The target is an aldolase from Flavobacterium.

Target sequence: MKVNVFTIRLLSEKFVSDQKFLNDFLETVEFIKSDVHLVEGEVNYWSVLIHFEEKKRATKEPPKWEIREEDLRPAQFDLYIELKKWRTQKSVDDNVPSFMICHNSELLNVVVKQPKTLSDLRKIKGFGELKVENHGEEILAIVNPSDN

Starting binder: NNYDFDDYKSDAEAINAVKDMLFPDYENRSAADVFAVINEFTERYSAELFNKAAKKLYEYLGEELEKMSAEEIFIILDDILDELQ

In silico complex, binder last:
């Protein structure tokens, strides 16, 4: 048994859309019961707890085309960890969140594809001209340390 | 865990607050997609950590979240949660 929480805003332009969101959800699951609580504030609303079970295919299947961390060989995993350490340091140095530098999924692809040149790196999804310009040399130095 | 009604309500409200933060336009989205994201991370992380990650995401993206797919939000949230651990 699972639970989701819904908000139905009262005396609000959102009232109809909040109900639609709940009703659309209910069509995708096997309903068990609901619990409703009035919450008072700037906008009064019903907090609706929906108890349900998933239908056999209630959610999208996870993508199978992405490389996952658990699929890495030990040497690839070590390299992935080194790239994450670089990203953390870059995040501190540039004063931006790590996700604005590179996604985990992008670093996983780098580890598997082993780019040797900036042109190679540019071919990997998510590495456009700006990202390669800003980070490419540092990434390649980590991936290809033996030339030093 | 020893849930009574107030504890259950508190956890449910915390999850709902994260939903409103990550998906400010949730009424225009597929409920299945929204809860696929929410449920994935609430199964793997504490409500406190998930809420912290959602707040960081909202601080950086704000209204841009309305232009992003549920999958894009999932990807960035995964990055943040990994870092916060």
């Amino acid at each position: 048994m699972k639970v989701n929480v819904f908000t139905i805003r009262l005396l609000s332009e959102k009232f109809v859309s909040d109900q639609k969101f709940l009703n659309d959800f209910l069509e995708t699951v096997e309903f068990i019961k609901s619990d409703v609580h009035l919450v008072e504030g700037e906008v009064n609303y019903w907090s609706v707890l929906i108890h349900f079970e998933e239908k056999k295919r209630a959610t999208k299947e996870p993508p199978k085309w992405e490389i996952r961390e658990e699929d890495l060989r030990p040497a690839q995993f070590d390299l992935y960890i080194e790239l994450k350490k670089w990203r953390t340091q870059k995040s501190v140095d540039d004063n931006v969140p790590s996700f604005m530098i590179c996604h985990n999924s992008e670093l996983l692809n780098v580890v598997v594809k082993q780019p040797k040149t900036l042109s190679d790196l540019r071919k990997i999804k998510g590495f456009g001209e700006l990202k390669v310009e800003n980070h490419g040399e540092e990434i390649l130095a980590i991936v290809n340390p033996s030339d030093n | 865990n020893n849930y009574d009604f107030d504890d259950y309500k508190s956890d449910a409200e915390a999850i709902n607050a994260v939903k409103d933060m990550l998906f400010p336009d949730y009424e225009n989205r597929s409920a299945a997609d929204v809860f696929a994201v929410i449920n994935e991370f609430t199964e793997r992380y504490s409500a406190e950590l998930f809420n912290k990650a959602a707040k960081k995401l909202y601080e950086y993206l704000g209204e841009e979240l309305e232009k992003m797919s549920a999958e894009e939000i999932f990807i960035i949230l995964d990055d943040i949660l990994d870092e916060l651990q």

All structures and effects on binding here are computed, not measured.

Problem: Is the Y60R, E71L mutant expected to bind the target worse?

Solution: Yes, worse in the prediction, with no reliable placement, so it is dropped. In helix 3, the binder's Tyr60 lies against the target's Pro97, Phe99 and Met100, a greasy patch that probably suits a ring better than charged arginine. The binder's Glu71 only grazes the target's Trp65, but neither swap is tested alone.

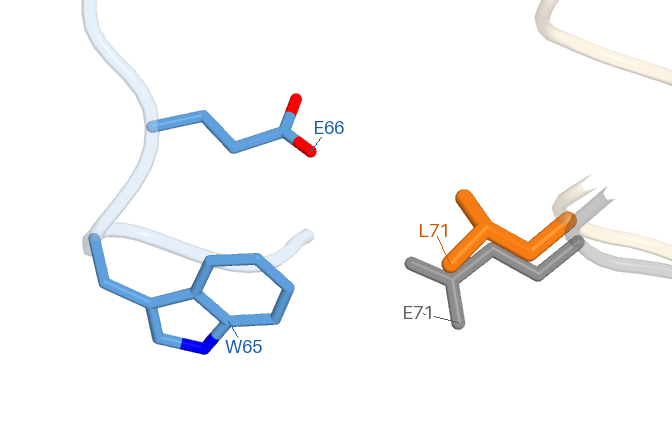
E71L laid onto the earlier pose near the target's Trp65 and Glu66, with the old side chain gray, the new one orange and target residues blue. Dashes in these pictures mark polar contacts in a single prediction; a bond that most other predictions lack is treated as absent in the text.

Problem: Could N16G weaken the predicted interaction?

Solution: Unlikely; it should stay similar. Glycine removes the helix 1 hydrogen bond from the binder's Asn16 to the target's Thr7, and the binder's Ala12 leaves the target's Val5. Neither contact seems essential. Asn16 stays.

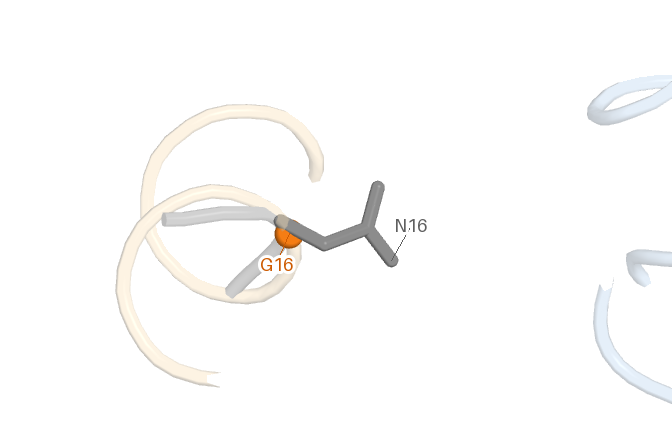
N16G, with the old binder laid onto the new pose and no target residue close enough to draw.

Problem: Is I75V likely to strengthen binding?

Solution: No, it is predicted to be neutral. In binder helix 5, valine rests against the target's His103 just as isoleucine does, so the smaller branched side chain apparently suffices. Ile75 stays.

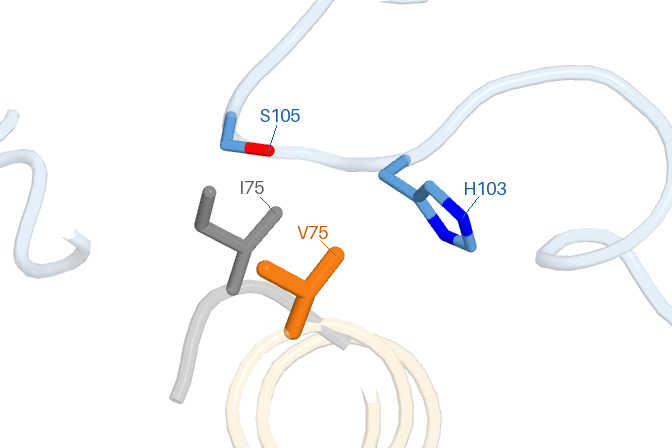
I75V beside the target's His103 and Ser105.

Problem: Is the Y26H, E83K mutant going to bind worse in the model?

Solution: Yes, modelled binding is worse and its position is uncertain, so it is discarded. The binder's loop residue Tyr26 hydrogen-bonds to the target's Arg9 and Asp18 and leans on Phe21; histidine has less reach. In helix 5, lysine reverses the charge of the binder's Glu83, which hydrogen-bonds to the target's Ser98. Either change could be responsible.

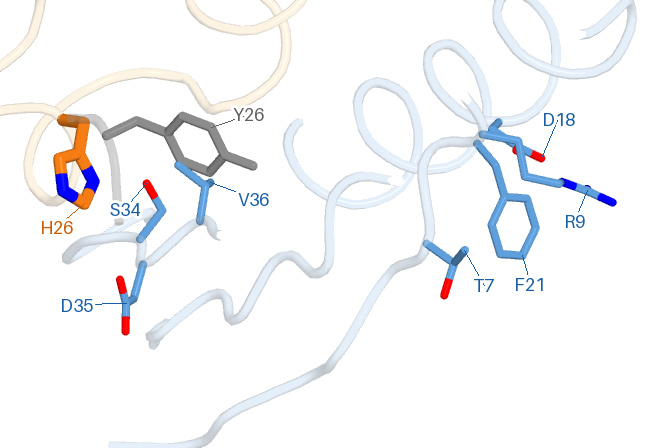
Y26H among target residues including Arg9, Asp18 and Phe21.

Problem: Could E13Q weaken the interaction with the target?

Solution: Unlikely; it is predicted to strengthen it, and this becomes the best design so far. In binder helix 1, Glu13 skims the target's Val39, while Gln13 skims its Tyr45. A neutral amide may suit this edge better than an acid, though such faint contacts explain little.

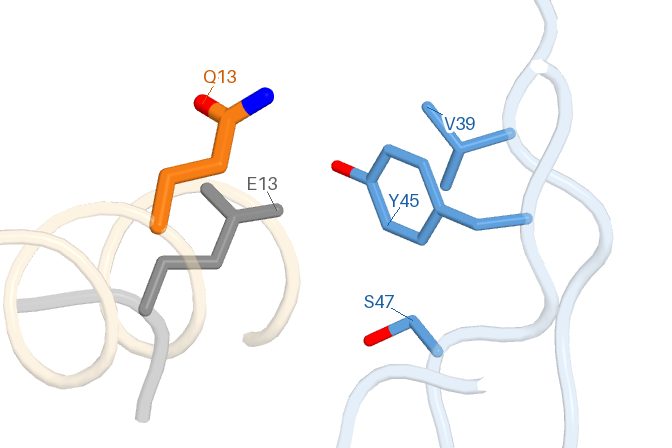
E13Q near the target's Val39, Tyr45 and Ser47.

Problem: Are D79L and D82N together likely to strengthen binding?

Solution: No, predicted binding is far weaker, with no dependable docking, and both are rejected. In helix 5, the binder's Asp79 sits against the target's Phe99 and hydrogen-bonds to His103 and the Asn104 backbone. The binder's Asp82 forms a salt bridge with the target's Lys84. Leucine cannot make those hydrogen bonds and asparagine lacks the charge, so the pair probably dismantles a polar anchor.

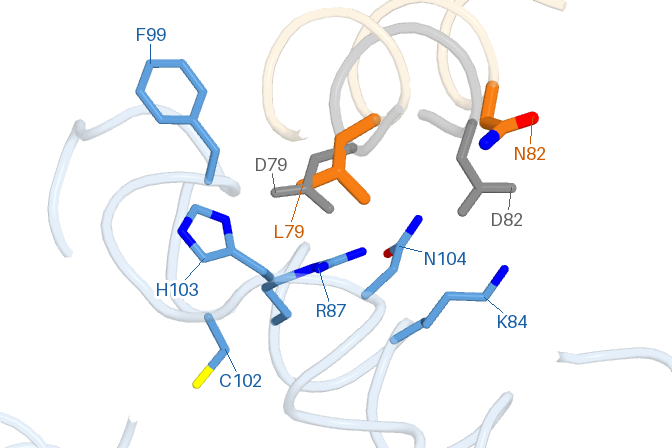
D79L and D82N laid onto the earlier pose, near the target's Lys84, Phe99, His103 and Asn104.

Problem: Is the K56L, L61Y mutant expected to bind worse?

Solution: No, it is predicted to bind better and becomes the best design so far. Neither original residue in binder helix 3 holds a lasting contact, nor does Leu56, but Tyr61 reaches the target's Phe99. Elsewhere, the binder's Asp82 gains a hydrogen bond to the target's Asn104, while its Tyr8 leaves the target's Val5. The new aromatic contact is a plausible cause, though the swaps come together.

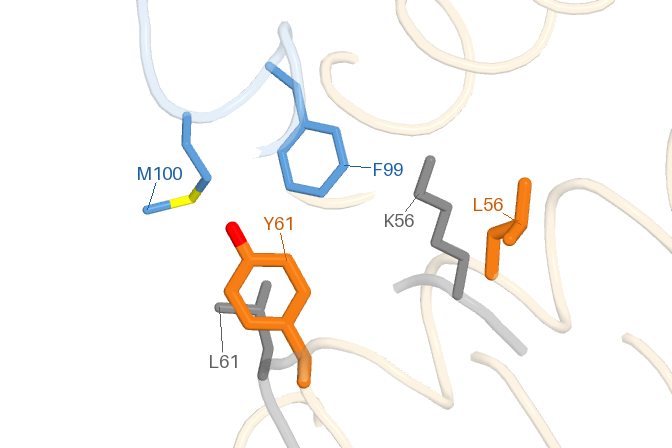
L61Y and K56L, with the target's Phe99 and Met100.

Problem: Could K19M with Y61E weaken the interaction?

Solution: Yes, computed binding weakens, so neither is kept. In binder helix 1, Met19 settles against the target's Phe21, whereas Lys19 only brushes the target's Val5. The binder's Glu61, however, hardly reaches the target's Phe99. The binder also moves: its Asp20 pairs with the target's Arg9, and its Ala31 trades the target's Phe21 and Phe25 for Asp24. Replacing a ring with an acid beside Phe99 may outweigh the gains.

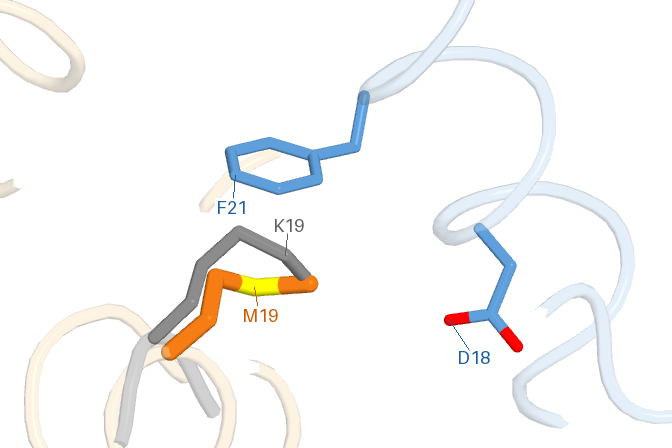
K19M near the target's Asp18 and Phe21, with the old binder laid onto the new pose.

Problem: Is E71F with D82E likely to strengthen binding?

Solution: No, the prediction is far worse and gives no trustworthy arrangement, so both helix 5 swaps are dropped. The binder's Glu71 has only a glancing contact with the target's Lys125. Its Asp82 engages the target's Lys84 and Asn104, despite lying near the like-charged Glu69. Glutamate keeps the charge but may be too long for those partners; the bulky new phenylalanine could also be at fault.

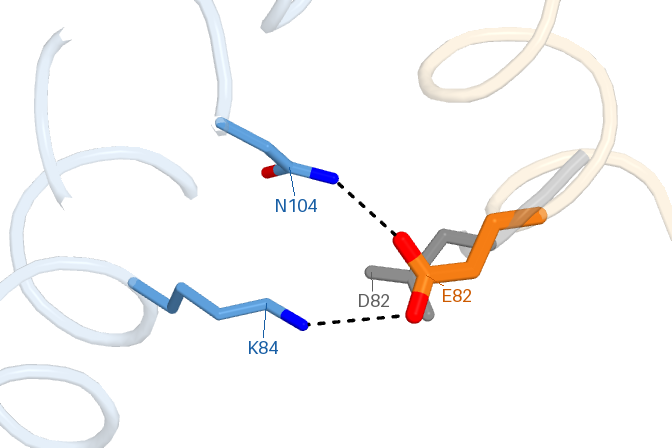
D82E with the target's Lys84 and Asn104.

Problem: Is the F74L, I75E mutant going to bind worse in the model?

Solution: Yes, modelled binding is far worse, and it is set aside. In helix 5, the binder's Phe74 and Ile75 both cover the target's Trp65. Leu74 makes no stable contact, while Glu75 retains the target's His103 and hydrogen-bonds to Ser105 but leaves Trp65. The binder repositions, losing its Asp78 contact with Trp65 and its Glu27 salt bridge to the target's Lys14. The new hydrogen bond seems poor compensation for uncovering the tryptophan.

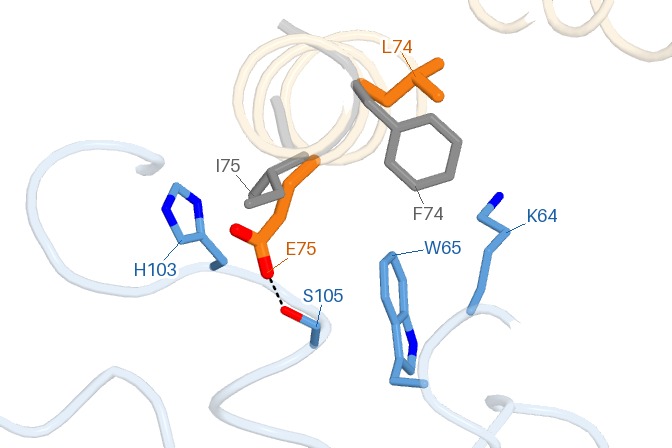
I75E and F74L near the target's Lys64, Trp65, His103 and Ser105.

Problem: Could E27D with I75L weaken the interaction?

Solution: Yes, it is predicted to weaken it greatly, and neither swap stays. The binder's loop residue Glu27 forms salt bridges with the target's Arg9 and Lys14; the shorter Asp27 reaches only Ser17, with a hydrogen bond. The binder's Leu75 keeps the target's Trp65 but trades His103 for Ser105, and the binder's Asp78 leaves Trp65. Reach and branching may both matter, even in conservative swaps.

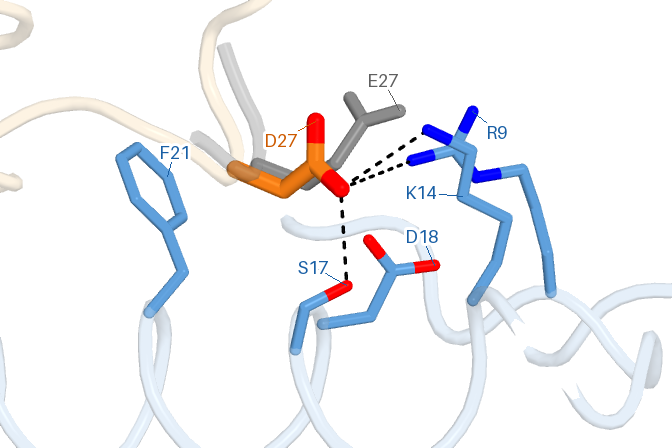
E27D among the target's Arg9, Lys14, Ser17, Asp18 and Phe21.

Problem: Are S30D and N39D together likely to strengthen binding?

Solution: Yes, predicted binding improves, making this the best design so far. The binder's loop Ser30 and helix 2 Asn39 only graze the target's Phe21 and Asn4, respectively, and neither aspartate holds a contact. The benefit may be indirect, since the binder resettles. Its Lys19 gains a hydrogen bond to the target's Ser17 and a salt bridge to Asp18, and its Tyr8 regains the target's Val5. Meanwhile, its Glu27 releases the target's Lys14, and its Ala31 leaves the target's Phe21 and Phe25.

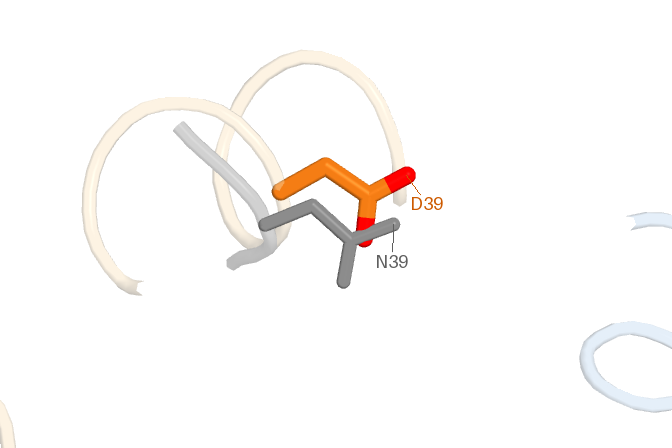
N39D, with the old binder laid onto the new pose and no target residue near enough to show.

Problem: Is the N16T mutant expected to bind worse?

Solution: No, about equally in the prediction. The binder's Asn16 hydrogen-bonds to the target's Thr7; threonine nestles against that residue and bonds to its backbone, apparently a fair substitute here. The binder's Asp82 also nears the target's like-charged Glu69. Asn16 stays.

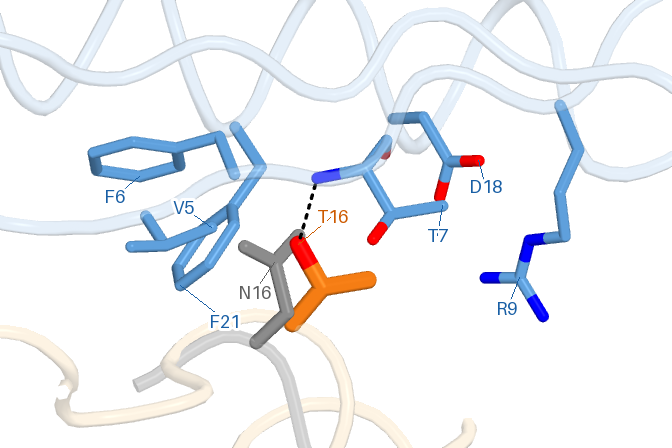
N16T among target residues including Val5, Thr7 and Asp18.

Problem: Could V18A with V34S weaken the interaction?

Solution: Unlikely; it is predicted to strengthen it, and this is now the best design so far. Binder position 18, in helix 1, makes no lasting contact before or after, and loop position 34 goes from none to brushing the target's Lys20. Smaller side chains may let neighbors adjust: the binder's Gln13 and Asn16 now hydrogen-bond to the target's Tyr45 and Asp18, respectively, and its Glu27 meets the target's Val16. The binder's Tyr8 and Asp33 lose their respective target partners, Leu49 and Lys60.

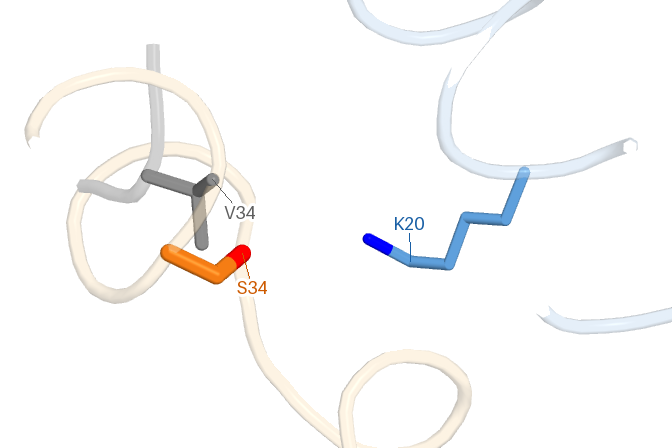
V34S beside the target's Lys20.

Problem: Is N16D with Y60F likely to strengthen binding?

Solution: No, it is predicted to be neutral, so neither is adopted. The binder's Phe60 keeps tyrosine's contacts with the target's Pro97, Phe99 and Met100, suggesting the ring matters more than the hydroxyl. The binder's Asp16 replaces a hydrogen bond to the target's Asp18 with a close like charge, at no evident net cost, although the swaps could offset each other.

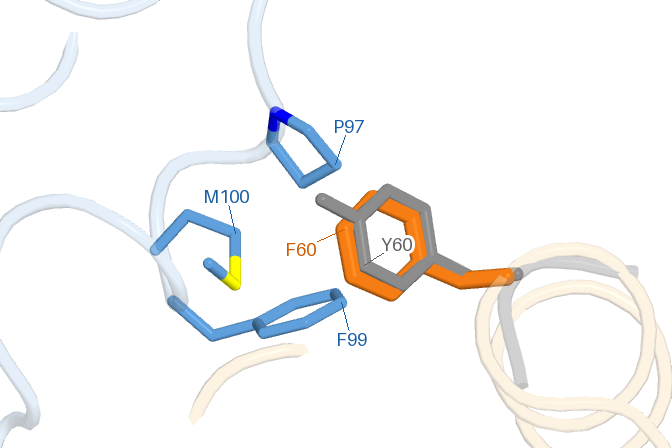
Y60F with the target's Pro97, Phe99 and Met100.

Problem: On the best design so far, is the N16T mutant expected to bind worse?

Solution: Yes, far worse in this prediction, so Asn16 stays. The binder's Thr16 loses the hydrogen bond to the target's Asp18, only skimming it, Arg9 and Phe21. The binder's Tyr8 and Lys19 lose the target's Val3 and Ser17, respectively, while its Asp20 trades packing for a salt bridge with the target's Lys14. Since the Asp16 mutant also lacks the Asp18 bond, that loss alone is a poor explanation. Branched threonine, tolerated earlier beside the target's Thr7, may fit these new surroundings badly.

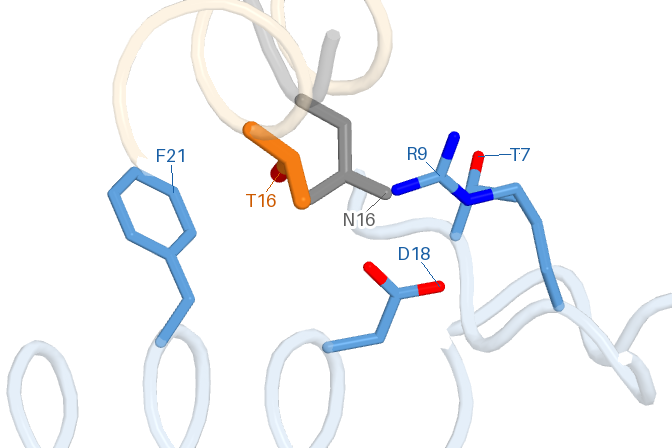
N16T near the target's Thr7, Arg9, Asp18 and Phe21.

Problem: Could N16Q with E83R weaken the interaction?

Solution: Yes, predicted binding falls sharply, with no credible placement, and both are discarded. Glutamine lengthens the binder side chain that bonds to the target's Asp18, and arginine reverses the charge of the one that bonds to its Ser98. Both mutants with a positive charge at binder position 83 fare badly, but each carries another swap, so the cause remains open.

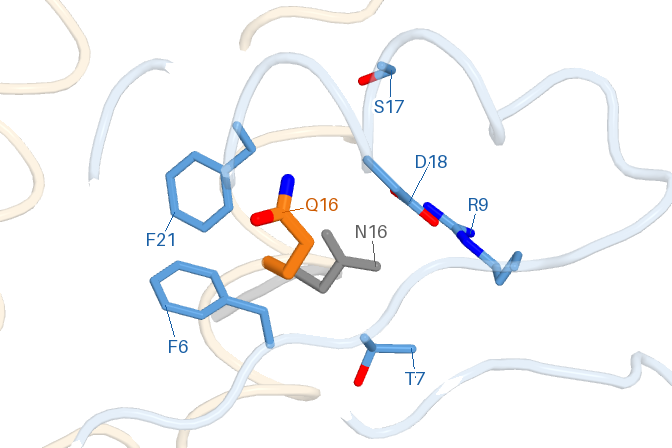
N16Q laid onto the earlier pose, near target residues including Thr7, Arg9 and Asp18.

The best design overall carries E13Q, V18A, S30D, V34S, N39D, K56L and L61Y. It is predicted to bind far better than the start, with a confidently modelled interface.

Final binder: NNYDFDDYKSDAQAINAAKDMLFPDYENRDAADSFAVIDEFTERYSAELFNKAAKLLYEYYGEELEKMSAEEIFIILDDILDELQ

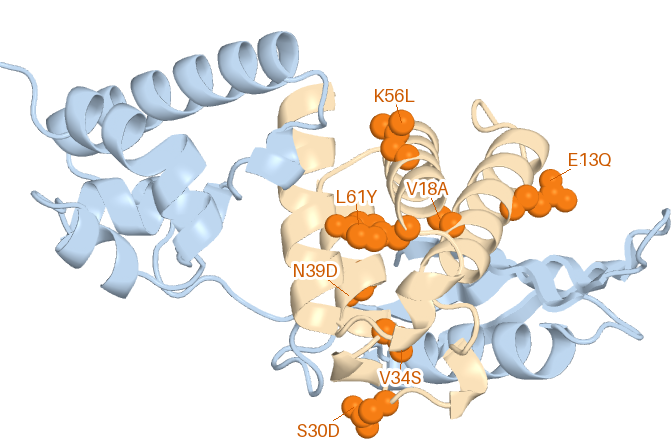
The final complex, with the target pale blue, the binder pale orange and side chains that differ from the start as orange spheres.

The predictions favor a binder with aromatic rings at positions 60 and 61 against the target's Phe99 patch, and Phe74 with a beta-branched hydrophobic residue at 75 over the target's Trp65 and His103. Nearby, they favor the binder's short acids Asp79 and Asp82 facing the target's His103, Asn104 and Lys84, with binder Glu83 facing the target's Ser98.

Across the interface, the favored binder surrounds the target's Phe21 with Ile15, Tyr26, Phe35 and Ile38. Its Gln13 bonds to the target's Tyr45, and its Asn16 and Lys19 to the target's Asp18.

Although much of the evidence comes from paired swaps, the predictions argue against charges at binder positions 60, 61 and 75, a positive charge at 83, shortening Glu27, and altering Asp79 or Asp82. They also warn against assuming that a swap tolerated in one design will suit the next.